Designing a minibinder against a bacterial (Fe-S)-binding protein

The target is a bacterial (Fe-S)-binding protein.

Target sequence: MAISKRVVLHFPRPLVDQPIIYRLVKDYNLMFNILKASVTPKEEGLLVLELSGNKEDYDKSMRYLAGVGVDIQPLSRDMYRNEDKCTHCGACVTICPTGAFLVDPDTRRVRFLDDRCIACGLCIKACPLRAMEMRI

Starting binder: GPTFDLSISEALEWAEIYETSFGSSVRNGNISSEAEAEQIEANFEYTAEQMVERNPNLSPAERRRLRREYRRVLRRMRRVARRFRRQ

Every structure here, and every gain, loss or lack of effect, is a computed estimate rather than a measurement.

The first candidate, F22L in binder helix 1, increases predicted affinity by a large margin. The phenylalanine lies against target T94, whereas the leucine only grazes it. Nearby, binder Y18 gains a hydrogen bond to the backbone of target A91 and binder I17 reaches target I95, although binder S25 and N43 lose hydrogen bonds. Removing the bulky ring may let the helix settle more comfortably. This becomes the reference, the design that subsequent changes are made on and compared with.

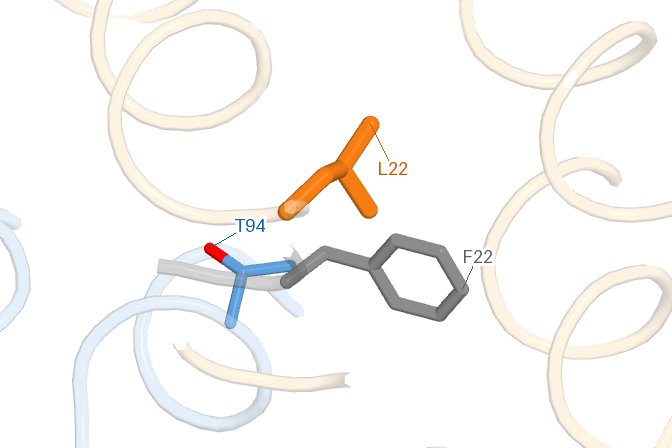
F22L beside target T94, with the old side chain in gray, the new one in orange and the target in blue. Dashes in these pictures mark polar contacts in a single prediction; the text counts only contacts that most of the models share.

Q50R, in helix 2, leaves predicted affinity about the same. Neither glutamine nor arginine makes a lasting contact with the target, so the added charge appears to have no partner. The reference keeps Q50.

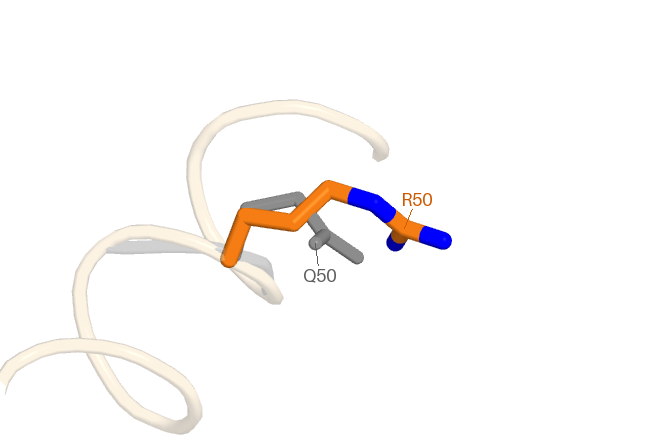
Q50R, with no target residue near enough to be drawn.

W14Y, in helix 1, is predicted to impair binding. Both rings rest against target C89 and P128, but binder I17 loses target I95 while new hydrogen bonds form elsewhere. The contacts give no clear cause, though the larger indole may cover this nonpolar patch better than a phenol does. W14 stays.

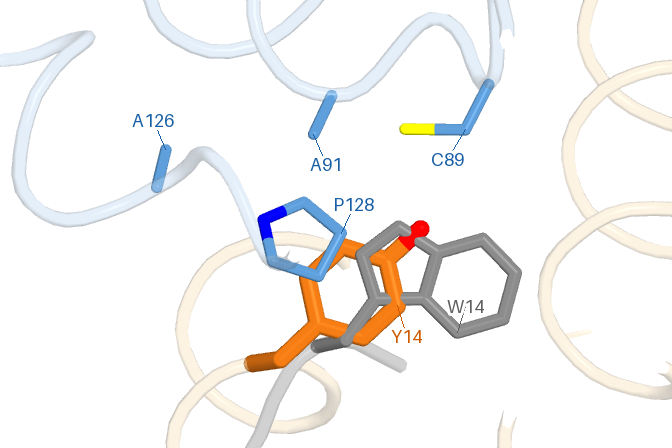
W14Y with target C89, A91, A126 and P128.

With A42S in helix 2, the computed effect is neutral. Alanine only brushes target R108, and serine forms a hydrogen bond to it. An exposed hydrogen bond often just replaces one made with water, which could explain the lack of benefit. The change is not kept.

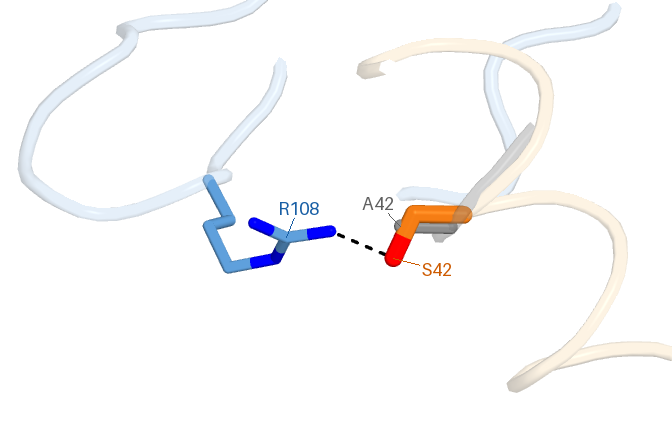
A42S next to target R108.

The candidate F4H/L6F/M51A ranks far worse. In the reference, binder F4 in the N-terminal loop contacts target L129, while L6 in that loop and M51 in helix 2 both meet target P128. The candidate cannot be placed reliably on the target, so its contacts are unknown. A more polar ring, a bulkier side chain and a truncation plausibly disrupt this hydrophobic cluster, but their effects cannot be separated. All are dropped.

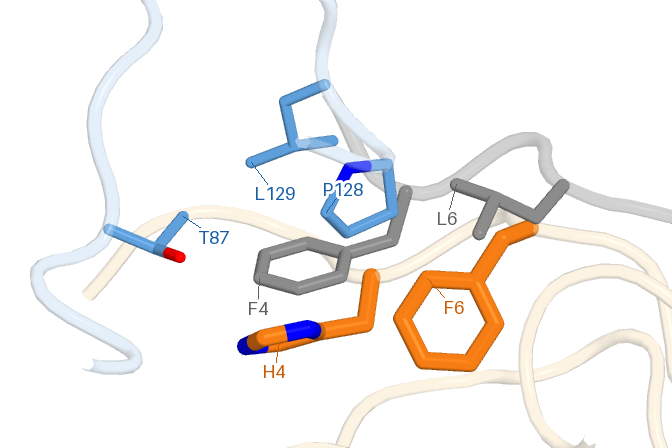
L6F and F4H with target T87, P128 and L129.

Predicted affinity decreases with Y18L in helix 1. The tyrosine lies across target G90, A91 and T94 and hydrogen bonds to the backbone of C89 and A91. Leucine still touches A91 and T94 but gives up G90 and those hydrogen bonds. This stretch of target backbone seems to suit a flat ring with a polar tip, and Y18 is retained.

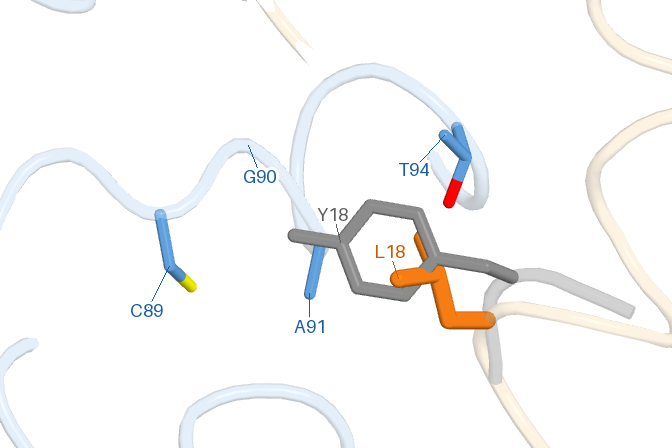
Y18L among target C89, G90, A91 and T94.

S24K/Q39E/I40M is computed to be unfavorable. In helix 1, lysine loses the light contacts that binder S24 makes with target T40, P41, E43 and T94. In helix 2, E39 stays by target P105 and R108 but leaves V103, while M40 extends from target V93 to G90 and V103. The salt bridge from binder R27 to target E43 also disappears, as does the hydrogen bond from binder N28 to target V39. These losses may outweigh the added packing, though no single change can be blamed. The reference stands.

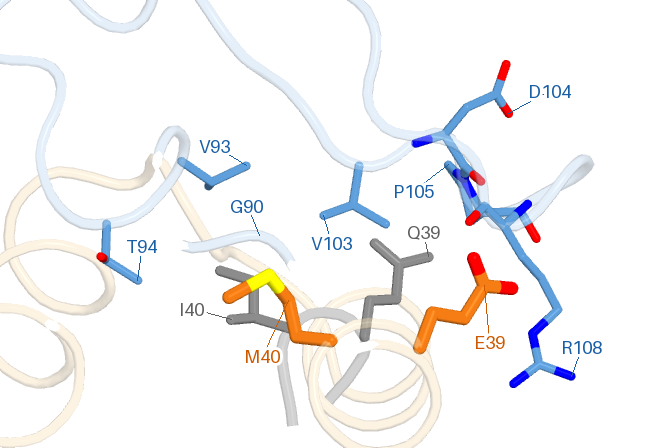
I40M and Q39E with target residues including G90, V93, V103, P105 and R108.

N28V, in helix 1, sharply decreases predicted affinity. The asparagine hydrogen bonds to the backbone of target V39, and with valine the binder has no dependable modelled position on the target. Valine has no polar side-chain group, and its branching is poorly suited to a helix, so either a lost anchor or a local distortion could be responsible. N28 remains.

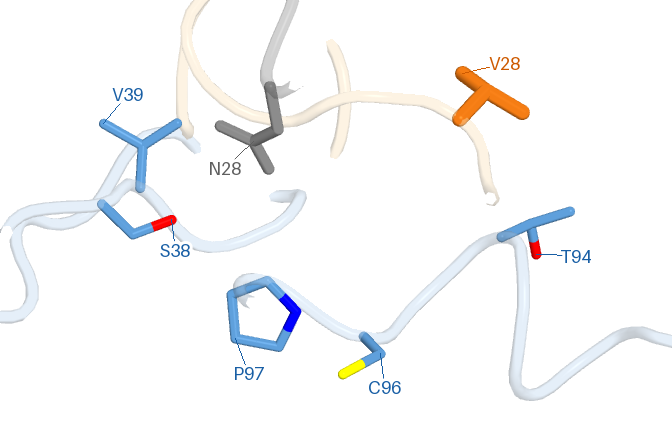
N28V laid onto the reference's pose, with target S38, V39, T94, C96 and P97.

T3V/S25A/Q39N is predicted to improve binding. Binder position 3, in the N-terminal loop, only skims target L129 before and after, and A25 in helix 1 sits against target T94 as the serine does. The shorter N39 gives up target P105, keeps V103 and R108, and adds a hydrogen bond to R108. Binder I40 also reaches target V103, and binder N43 meets target H88. The new hydrogen bond is a plausible contributor, but so is alanine's preference for a helix. All three changes go into the new reference.

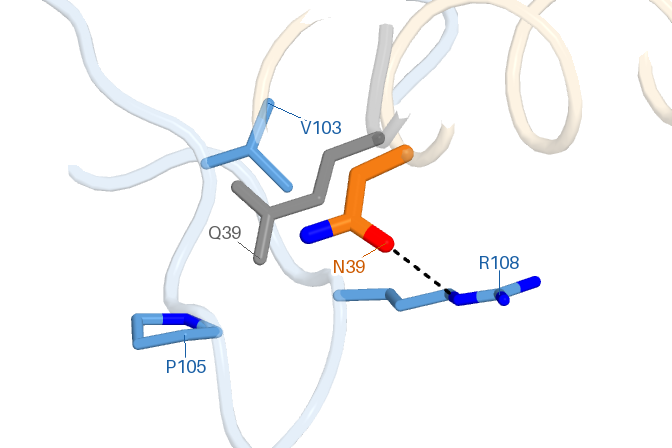
Q39N with target V103, P105 and R108.

With N30R/I40L/T47V, predicted affinity increases. In the loop after helix 1, binder N30 hydrogen bonds to the backbone of target V93 and C96; the longer arginine bonds to the backbone of T94 and C96 and also lies along P97. In helix 2, L40 keeps target V93 and trades V103 for G90 and T94. Binder V47 replaces a hydrogen bond to target T87 with packing, still touching C89. Binder S21 also gains a hydrogen bond to target T94. Together the changes seem to fit the cysteine-rich stretch more closely, and they are carried forward as a set.

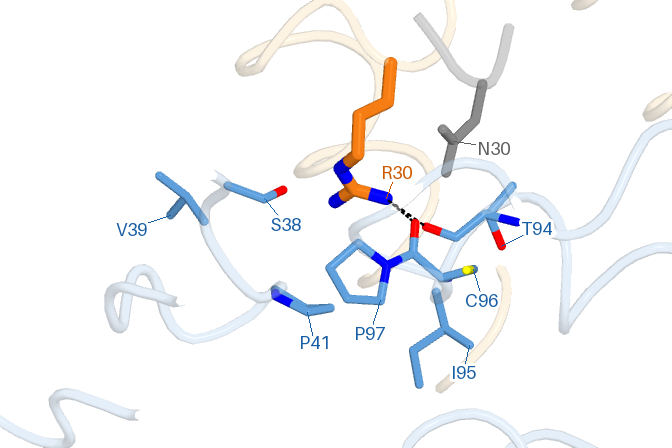
N30R with target residues including T94, I95, C96 and P97.

L22I/A25K/N28D, all in helix 1, is computed to be strongly unfavorable. Isoleucine makes weaker contact with target T94 than leucine does in this reference. Lysine keeps T94 and adds a hydrogen bond to the backbone of target C96, while aspartate loses the asparagine's faint contact with target V39. Binder S21 also loses its hydrogen bond to T94. New charges and a beta-branched residue may unsettle this face of the helix, but the share of each is unknown. None is adopted.

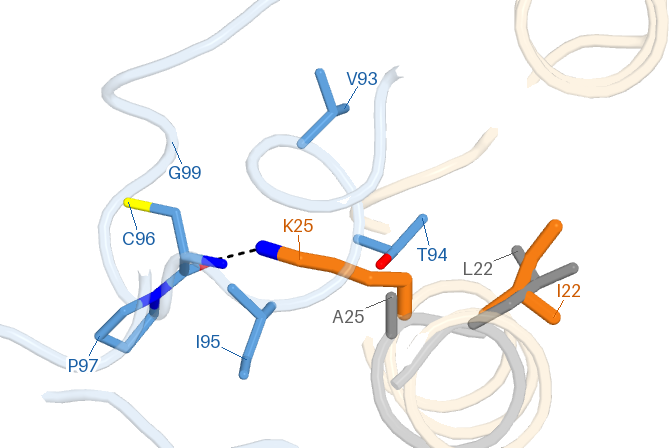
A25K and L22I with target V93, T94, I95, C96, P97 and G99.

The combination L6F/S24L/L40H ranks worse. Binder F6 keeps target P128 but loses L129, and position 24 shifts from target P41 to V39. Histidine at 40 keeps target V93 and T94 but loses G90, and binder R30 no longer lies along target P97. A polar ring may suit the surface around V93 less well than an aliphatic chain, although the other changes could matter as much. The reference is unchanged.

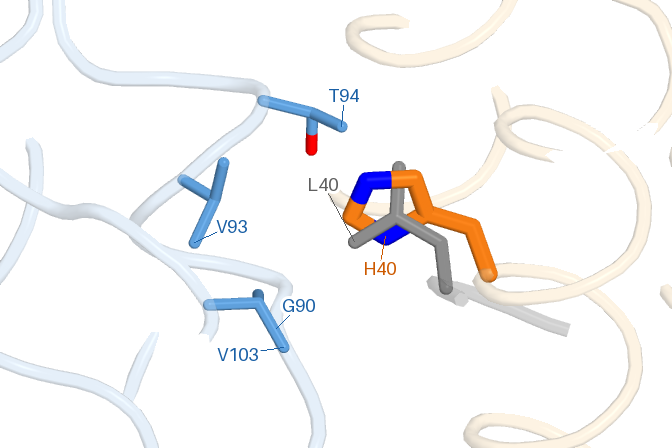
L40H with target G90, V93, T94 and V103.

F4M/A35R/N39L has no appreciable effect on predicted affinity. Methionine meets target T87 just as phenylalanine does, and R35 in helix 2 comes within grazing distance of target P105, where alanine makes no contact. Leucine at 39 gives up the hydrogen bonds to target R108 and rests against V103 and P105. Nonpolar contact may compensate, which suggests that those bonds are replaceable. The changes are not carried forward.

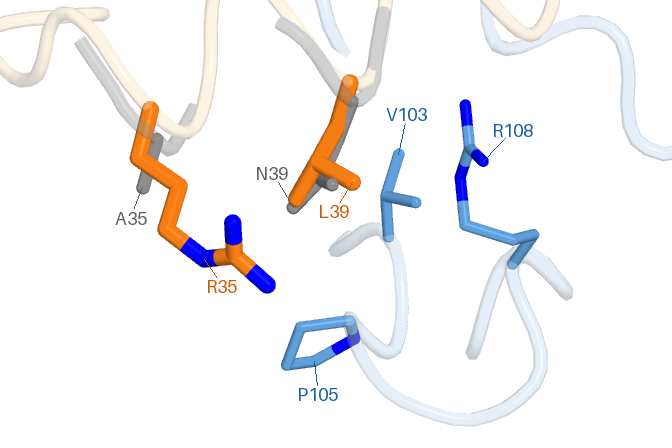
N39L and A35R with target V103, P105 and R108.

E38K, in helix 2, is predicted to be harmless but no help. Either side chain makes only glancing contact with target R108, probably too little for the charge reversal to matter. E38 stays.

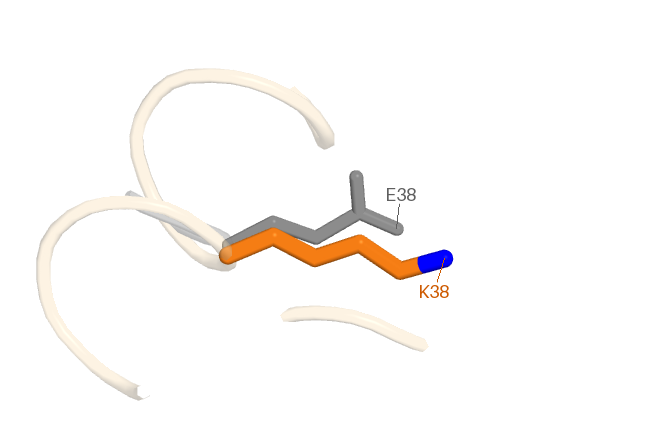
E38K, with no target residue close enough to be shown.

E36V, also in helix 2, is predicted to be very harmful. The glutamate has no persistent target contact, while valine touches target V103 and P105. Farther away, binder Y18 loses its packing against target C89, and the N-terminal loop rearranges, with F4 moving from target T87 to L129 and L6 leaving L129. Valine may shift the binder or weaken the helix, but the contacts do not clearly explain so large a drop. The change is discarded.

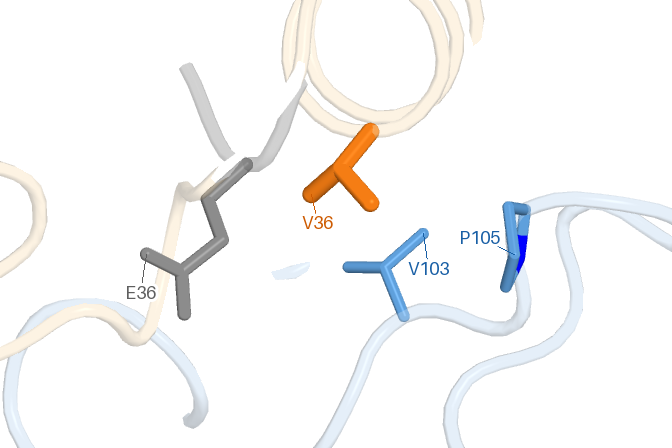
E36V with target V103 and P105.

F4M/A42L/Y46D ranks about level with the reference. Binder M4 keeps the contact with target T87. In helix 2, L42 lies more fully against target R108 than alanine does, and D46 forms a salt bridge to R108 where tyrosine has no stable contact. Binder N39 meanwhile loses a hydrogen bond to that arginine, so one way of holding it may simply replace another. The reference stays as it is.

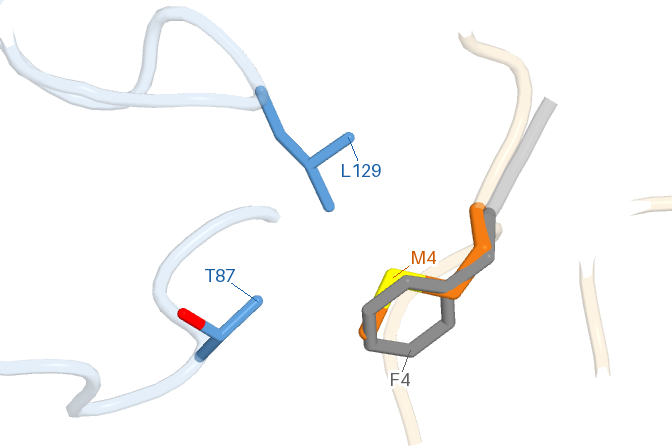
F4M with target T87 and L129.

For F4M/A42L/F84L, predicted affinity is essentially unchanged. Binder M4 and L42 again meet target T87 and R108 respectively, and position 84 in helix 3 stays off the target with either side chain. Extra packing against R108 again brings no evident gain, and these changes are left out.

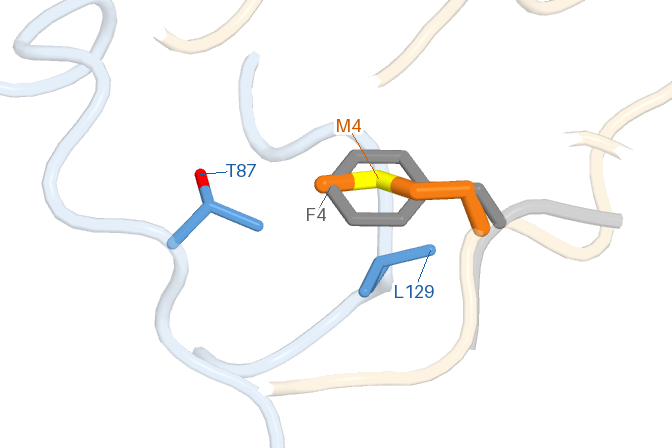
F4M shown beside target T87 and L129.

The best design overall is the reference carrying T3V/F22L/S25A/N30R/Q39N/I40L/T47V, which ranks far better than the start and has a confidently predicted interface.

Final binder: GPVFDLSISEALEWAEIYETSLGSAVRNGRISSEAEAENLEANFEYVAEQMVERNPNLSPAERRRLRREYRRVLRRMRRVARRFRRQ

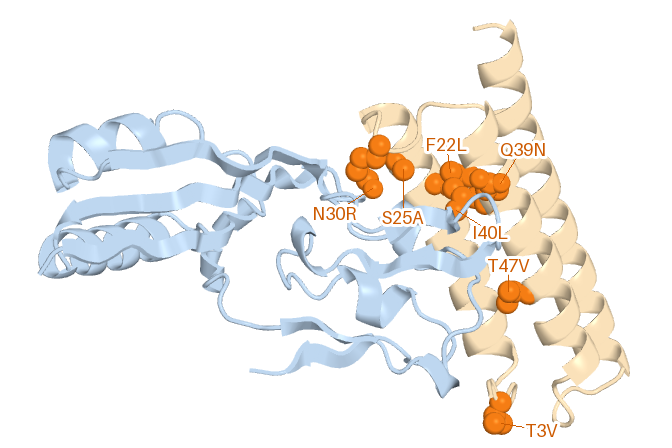
The whole final complex, with the target in pale blue, the binder in pale orange and side chains that differ from the start as orange spheres.

The predictions favor a binder that covers the target's cysteine-rich stretch from T87 to P97 with nonpolar side chains while hydrogen bonding to its backbone. In binder helix 1, single changes support tryptophan at 14 over target C89 and P128, tyrosine at 18 along target C89 to A91, leucine rather than phenylalanine at 22 beside target T94, and asparagine rather than valine at 28. The small binder residues S21 and A25 also sit against T94, and binder R27 pairs with target E43.

Grouped changes give less direct support to arginine at binder position 30, reaching the target backbone, and to aliphatic L40 and V47. They also favor keeping the binder's hydrophobic F4, L6 and M51 near target T87, P128 and L129, with methionine tolerated at 4. Binder N39 and N43 hydrogen bond to target R108, though leucine appears acceptable at 39, and further contacts with that arginine bring no predicted gain.

The predictions argue against shrinking the aromatics at binder positions 14 and 18, against valine at 28 or 36 and, more tentatively, against new charges at 24, 25 and 28 or histidine at 40. An added contact does not by itself mean higher predicted affinity, so each change is best judged by what happens across the whole interface.